# Designing an antibody against an actinomycete potassium channel

The target is a voltage-gated potassium channel from Actinomycetes, though the sequence used here may cover just one domain.

Target sequence: MTDHILVIGYGDTGRSAVNSVLASQSDARLTVLDIDFLAAVEATANGVAAVVGDGRDRCALDEAAADIADRVIVAVPDDLNAFLITRAVRPLNPDTLIVVVIREPVNHAIFTSDGIVTVHKQQPPDDRQT

The binder is an antibody Fv, made of heavy and light variable domains.

Starting design: VH: EVQLVESGGGLVQPGGSLRLSCAASGFTFSDFYMHWVRQAPGKGLEWVAVINPDSGTTAYADSVKGRFTISADTSKNTAYLQMNSLRAEDTAVYYCARNADKSMPYLDYWGQGTLVTVSS VL: DIQMTQSPSSLSASVGDRVTITCRASQDIYSRLAWYQQKPGKAPKLLIYSASSLQSGVPSRFSGSGSGTDFTLTISSLQPEDFATYYCQQFKSHPFTFGQGTKVEIK

The predicted pose of the binder on its target:
Amino acid sequence: MTDHILVIGYGDTGRSAVNSVLASQSDARLTVLDIDFLAAVEATANGVAAVVGDGRDRCALDEAAADIADRVIVAVPDDLNAFLITRAVRPLNPDTLIVVVIREPVNHAIFTSDGIVTVHKQQPPDDRQT
Amino acid sequence: EVQLVESGGGLVQPGGSLRLSCAASGFTFSDFYMHWVRQAPGKGLEWVAVINPDSGTTAYADSVKGRFTISADTSKNTAYLQMNSLRAEDTAVYYCARNADKSMPYLDYWGQGTLVTVSS
Amino acid sequence: DIQMTQSPSSLSASVGDRVTITCRASQDIYSRLAWYQQKPGKAPKLLIYSASSLQSGVPSRFSGSGSGTDFTLTISSLQPEDFATYYCQQFKSHPFTFGQGTKVEIK
């Protein structure tokens, strides 16, 4: 059985997520959705299916087959946009697991719906004050 | 006012090299993607290459991959097309064009073009 | 690569005519299509983006329609300055291919 995994955002975080999925589930069906068509070109050059579009837009999510994804990983750099993406995905796929990589720990609180899991991307320690 | 001015076209023998320039003005160069599109005499339009001037990320048509290199210098508001190993079928007017939206690469402004002739 | 096929290759029309040009994609490109006008010796000019959105400064007699694989450019009342070659272009995925062009000539 092949899992269908949708990764939204193909920056540093999205590339890491794709690499982790391929390392642990080498037969997974991956699709990347990114607003930047050059990010999509890079994903395709790395052997990953790609769709160009805004993850907040229903038409883009439909093209990326969000409705049949077994997991959605939201890897965009802006936590507000990540939240808006989760709100756009859920009506299309009520049951999928949504994993959100957040930048600001306090923003965990806005991701409270069932089936949403947050992961915090750790920053290096701030050494200006101890 | 947006302006794109191509230069560097000319006559070159097969196997030769040529560098085209596209000088941009009237907009924030690093916010836009720059494309090259060519048109063989009496023929239609063929997309060639694109660059994000800010990141340096590029893409190419298969017909030119490995022979052509698109680059940009944001300090000069200029994109370039380095053309190596030129062939007769590369004979065309070369246009530079920009796209405003990184999700929708339609070309909203075009230069007037520069002619490249590859002939022995 | 996504192939774009325009129809007709050329047409003759009179001032005031309604002109329709079609463009067909070899696969679903959704609404990711642009139309350009090119006059002899000149660079192409964007008319329509996203299948139906009119570019600023383009006369309202130009309109675009369609989605998926079949698209249409319409000129509701042809003017003397509209005699040109028209190209469609898909921008769903690179290479961003053009149709072969449709030449609109005076009858």

The site combines helical residues F37, L38, V41 and E63, strand residue V52, and loop residues I35, D36 and G53. Target residues carry no prefix, while binder residues take H: or L: for the heavy or light chain, numbered sequentially along each.

All structures and outcomes here are computed, and none has been checked by experiment. Each variant is built on the best design so far, the incumbent, and compared with it.

## The heavy chain around I35, D36 and F37

Might H:Y33I, in CDR-H1, be expected to bind more poorly? Yes, poorer binding is predicted. The tyrosine hydrogen-bonds to D36 and rests against D36, F37 and L38, whereas isoleucine reaches only F37. A shorter side chain with no polar group seems ill suited to a spot bordered by a carboxylate.

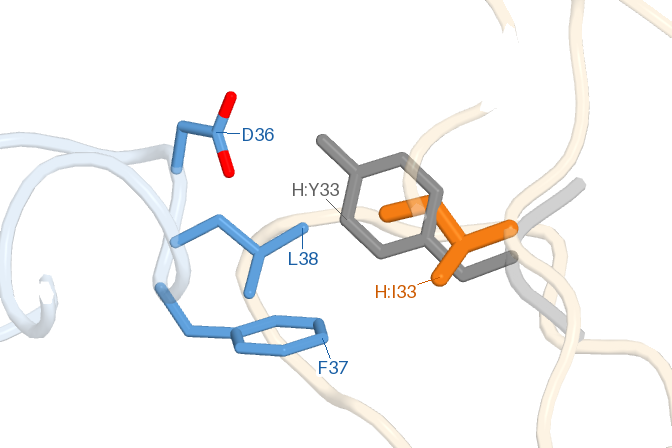
H:Y33I beside D36, F37 and L38, with the old side chain gray, the new one orange and target residues blue. In every panel, a dashed line is a polar contact in that particular model; the discussion ignores those that don't recur across predictions.

Is H:S103N, in CDR-H3, bad news for predicted binding? Yes, very bad news. The serine lies against I35, and their backbones share a hydrogen bond. Asparagine keeps the touch but loses the bond, perhaps because its larger amide fits awkwardly this close to the target's loop.

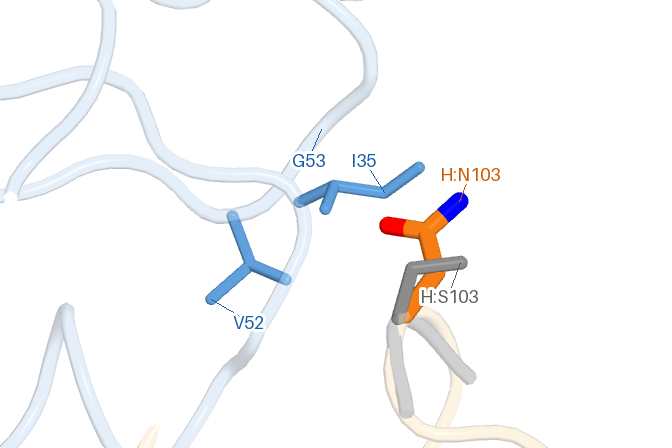
H:S103N with target residues I35, V52 and G53.

Should H:T58D with H:K102L be considered a gain-of-binding variant? No, it loses a great deal of predicted binding. In CDR-H2, H:58 only grazes L38 either way. In CDR-H3, leucine preserves the backbone hydrogen bond to F37 but gives up the lysine's contact with D36. Removing a positive charge and adding a negative one may be unwelcome near an acidic site, though the two effects cannot be separated.

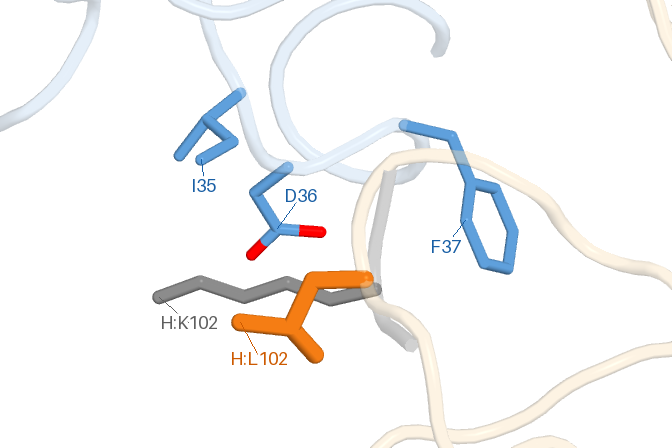
H:K102L with target residues I35, D36 and F37.

## The light chain at V52 and E63

Would H:S103G with L:R32I tighten or loosen the modelled grip? Loosen it, severely. In the incumbent, H:S103 holds I35, while L:R32 in CDR-L1 forms a salt bridge with E63 and a hydrogen bond to the V52 backbone. The variant has no reliable docked arrangement, so its contacts cannot be read. Glycine adds flexibility and isoleucine removes a charge, and either could matter.

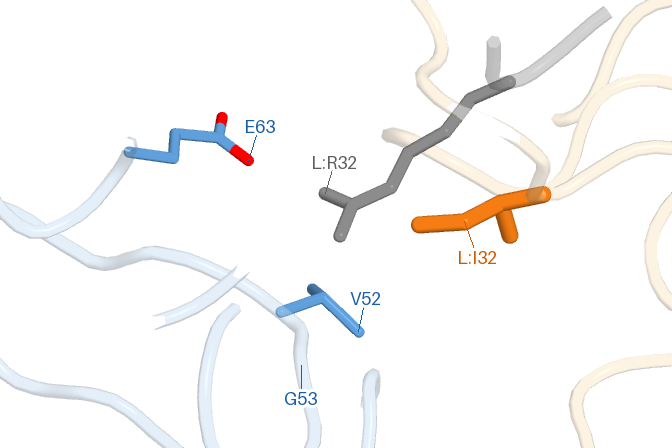
L:R32I with target residues V52, G53 and E63.

What is the best estimate for L:R32Y: does it strengthen, weaken or preserve binding? It is predicted to weaken it greatly. Both the salt bridge and the hydrogen bond disappear, and the tyrosine finds no lasting contact. A neutral ring is apparently no substitute for a flexible, positive side chain here.

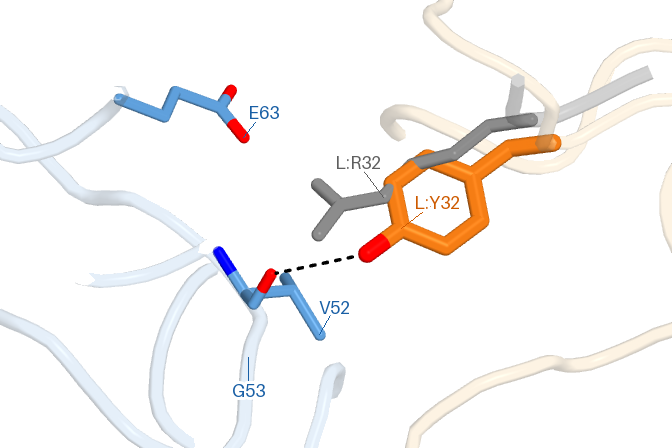
L:R32Y with target residues V52, G53 and E63.

Does L:R32K improve predicted binding, or is it a liability? It improves it, and this variant becomes the incumbent. Lysine makes the same links to E63 and the V52 backbone, so these contacts alone don't explain the gain. Its compact charged tip may simply fit between the two partners more comfortably.

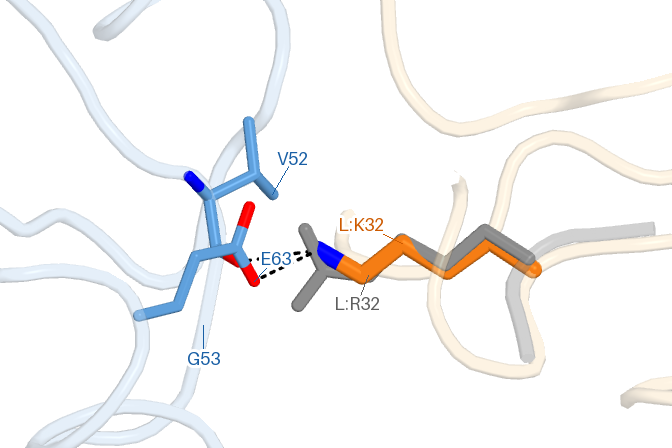
L:R32K with target residues V52, G53 and E63.

Might L:Y30Q with L:K92L be expected to bind more poorly? Yes, far poorer binding is predicted. L:Y30 in CDR-L1 leans on E63, while L:K92 in CDR-L3, which formed a salt bridge with E63 at the start, now only brushes it. With both replaced, no trustworthy pose emerges. The lost ring, the lost charge or both could be responsible.

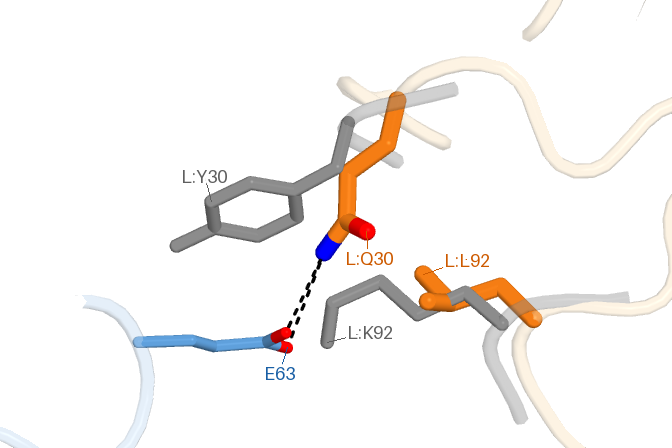
L:Y30Q and L:K92L with target residue E63.

Is L:Y30R bad news for modelled binding? Yes, it is, and L:Y30 stays. The arginine trades the tyrosine's packing for a salt bridge with E63, but L:K32 loses its own bridge to that residue. The new charge seems to displace an existing interaction instead of adding to it.

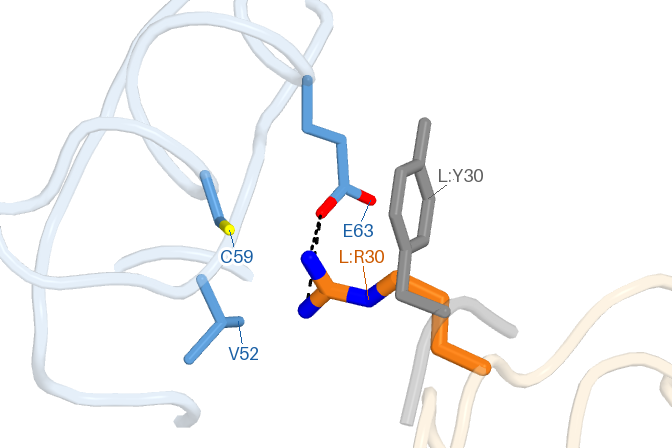
L:Y30R with target residues V52, C59 and E63.

## Both chains around F37 and the acidic residues

Should H:Y33R with L:F96W be considered a gain-of-binding variant? Yes, it gains predicted binding, and both mutations enter the incumbent. Arginine turns the hydrogen bond with D36 into a salt bridge while still touching F37 and L38. In CDR-L3, the larger tryptophan covers V41 as well as F37. Nearby, H:N99 meets F37, H:K102 shifts from D36 to I35, and H:S103 loses its backbone bond to I35, so that bond is evidently not indispensable. Charge pairing and broader hydrophobic cover are both plausible sources of the gain.

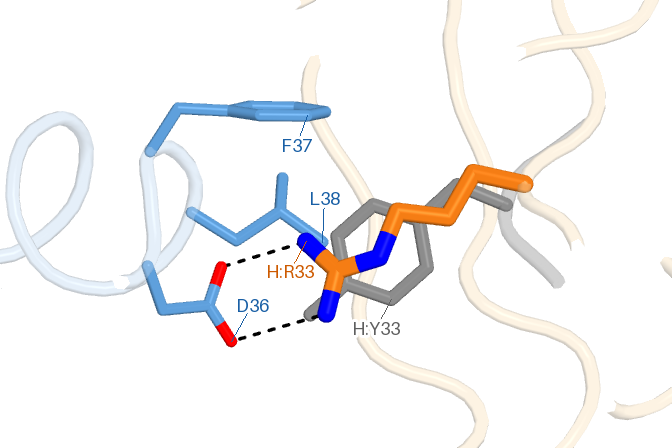
H:Y33R with target residues D36, F37 and L38.

Would H:R33H with L:Y30A tighten or loosen the predicted grip? Loosen it, by a lot. Histidine still touches F37 and L38 but offers D36 a hydrogen bond in place of the salt bridge. Alanine falls away from E63, and L:K32 loses both E63 and V52. H:V50 gains contact with L38, H:N52 bonds to D36 and H:K102 returns there from I35, apparently without making up the difference. Both acidic anchors are disturbed, so neither mutation can take the blame alone.

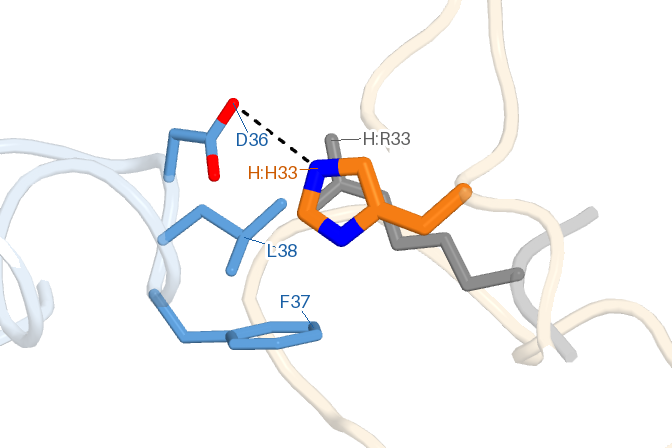
H:R33H with target residues D36, F37 and L38.

By the best estimate, does H:D101S with L:K92H strengthen, weaken or preserve binding? It is predicted to roughly preserve it, and the incumbent stands. H:101 in CDR-H3 hardly reaches F37 as either residue. At L:92, histidine makes a hydrogen bond to E63, which the lysine only skims. Both positions look tolerant of these changes, unless their effects cancel.

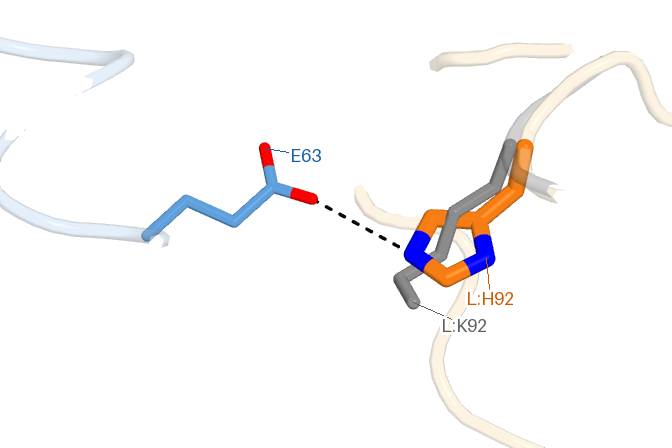
L:K92H with target residue E63.

Does H:T57V with L:Y30R improve predicted binding, or is it a liability? It's a liability. Valine in CDR-H2 sits against L38 just as threonine does. The arginine both touches E63 and forms a salt bridge with it, this time at no evident cost to L:K32. The contacts don't account for the decline, although it agrees with the result for L:Y30R alone and suggests that the tyrosine offers something extra charge cannot replace.

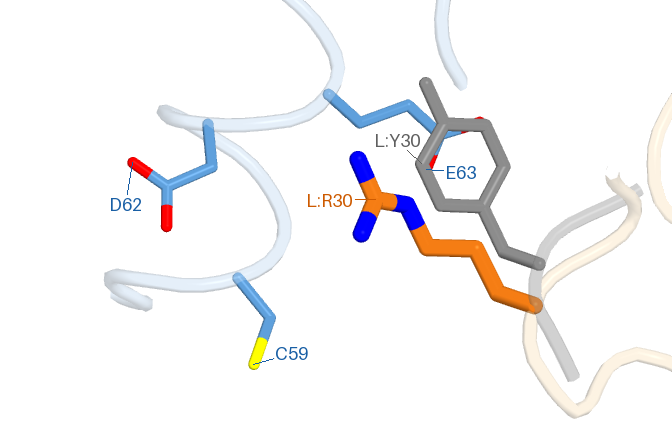
L:Y30R with target residues C59, D62 and E63.

## The CDR3 loops over I35, F37 and V41

Might L:H94Y with L:W96T be expected to bind more poorly? Yes, much poorer binding is expected. At L:94, tyrosine adds F37 to the histidine's contact with V41, but the small threonine at L:96 keeps hold of neither. H:N99 also leaves F37, while H:K102 picks up D36. Losing the large ring over this hydrophobic patch is the likelier cause, though neither mutation is tested alone.

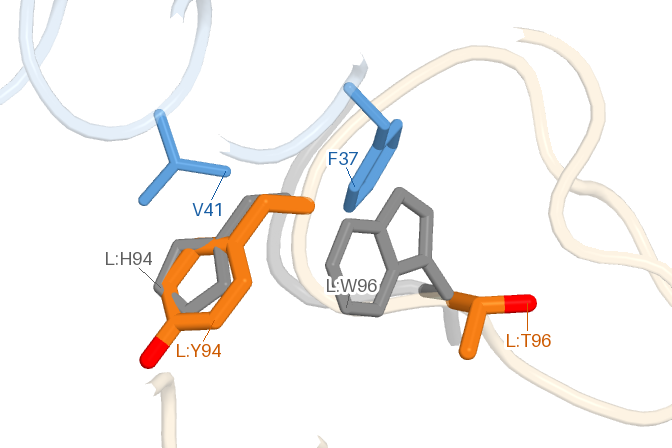
L:H94Y and L:W96T with target residues F37 and V41.

Is H:S103T with H:P105M bad news for predicted binding? No, it's good news, and the pair joins the incumbent. Threonine keeps the serine's contact with I35 and adds a hydrogen bond to its backbone. Methionine takes over from proline against F37, while H:V50 loses touch with that ring. A small hydroxyl-bearing residue may suit the exposed backbone, and a flexible hydrophobic one may mold to F37, but their shares of the gain are unknown.

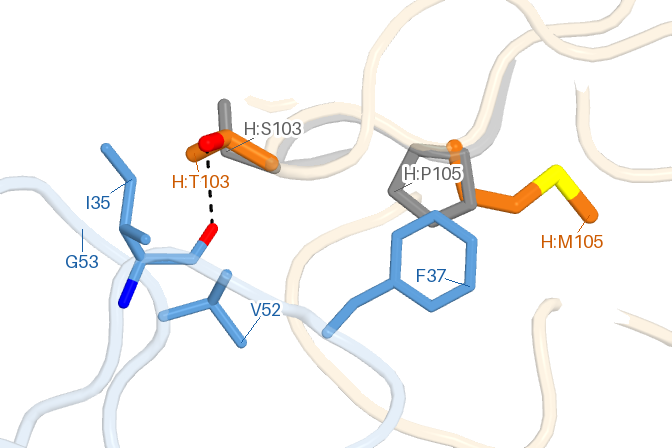
H:S103T and H:P105M with target residues I35, F37, V52 and G53.

Should H:R33Y with H:M105P, restoring two starting residues, be considered a gain-of-binding variant? No, it loses predicted binding, so H:R33 and H:M105 remain. Tyrosine packs against D36, F37 and L38, but a hydrogen bond replaces the salt bridge. Proline still meets F37, as H:V50 does once more. H:T103 gains V52, and H:K102 loses I35. The result suggests that the arginine, the methionine or both contribute, without saying which.

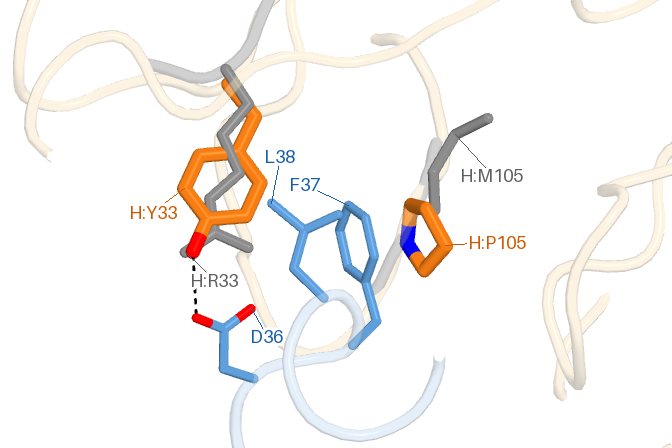
H:R33Y and H:M105P with target residues D36, F37 and L38.

## What this surface asks of a binder

The best design overall carries H:Y33R, H:S103T, H:P105M, L:R32K and L:F96W. It is predicted to bind far better than the starting design, and its interface is modelled with confidence.

Final design: VH: EVQLVESGGGLVQPGGSLRLSCAASGFTFSDFRMHWVRQAPGKGLEWVAVINPDSGTTAYADSVKGRFTISADTSKNTAYLQMNSLRAEDTAVYYCARNADKTMMYLDYWGQGTLVTVSS VL: DIQMTQSPSSLSASVGDRVTITCRASQDIYSKLAWYQQKPGKAPKLLIYSASSLQSGVPSRFSGSGSGTDFTLTISSLQPEDFATYYCQQFKSHPWTFGQGTKVEIK

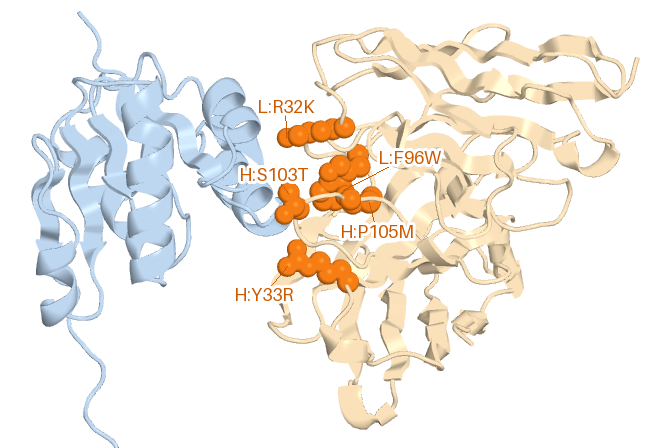
The whole final complex, with the target pale blue, the binder pale orange and side chains that differ from the start as orange spheres.

The predictions favor a well-placed positive charge at each of two acidic residues. Lysine at L:32 pairs with E63 and bonds to the V52 backbone, and it is the only improvement isolated by a single mutation. Arginine at H:33 pairs with D36 while covering F37 and L38.

Around F37 and V41, they favor generous hydrophobic contact, with tryptophan at L:96 and methionine at H:105, supported by H:N99 and L:H94. Along I35, they favor a small hydroxyl-bearing side chain at H:103, with H:K102 alongside bonding to the F37 backbone. The support for H:R33, L:W96, H:M105 and H:T103 comes from paired mutations.

Tyrosine is preferred at L:30, where every variant with a replacement fares worse, even when it makes a salt bridge of its own. H:101 and L:92 appear to allow some freedom. The predictions argue against an uncharged residue at L:32, a short nonpolar one at H:33 and asparagine at H:103, and, less directly, against shrinking L:96 or stripping the charge from H:102.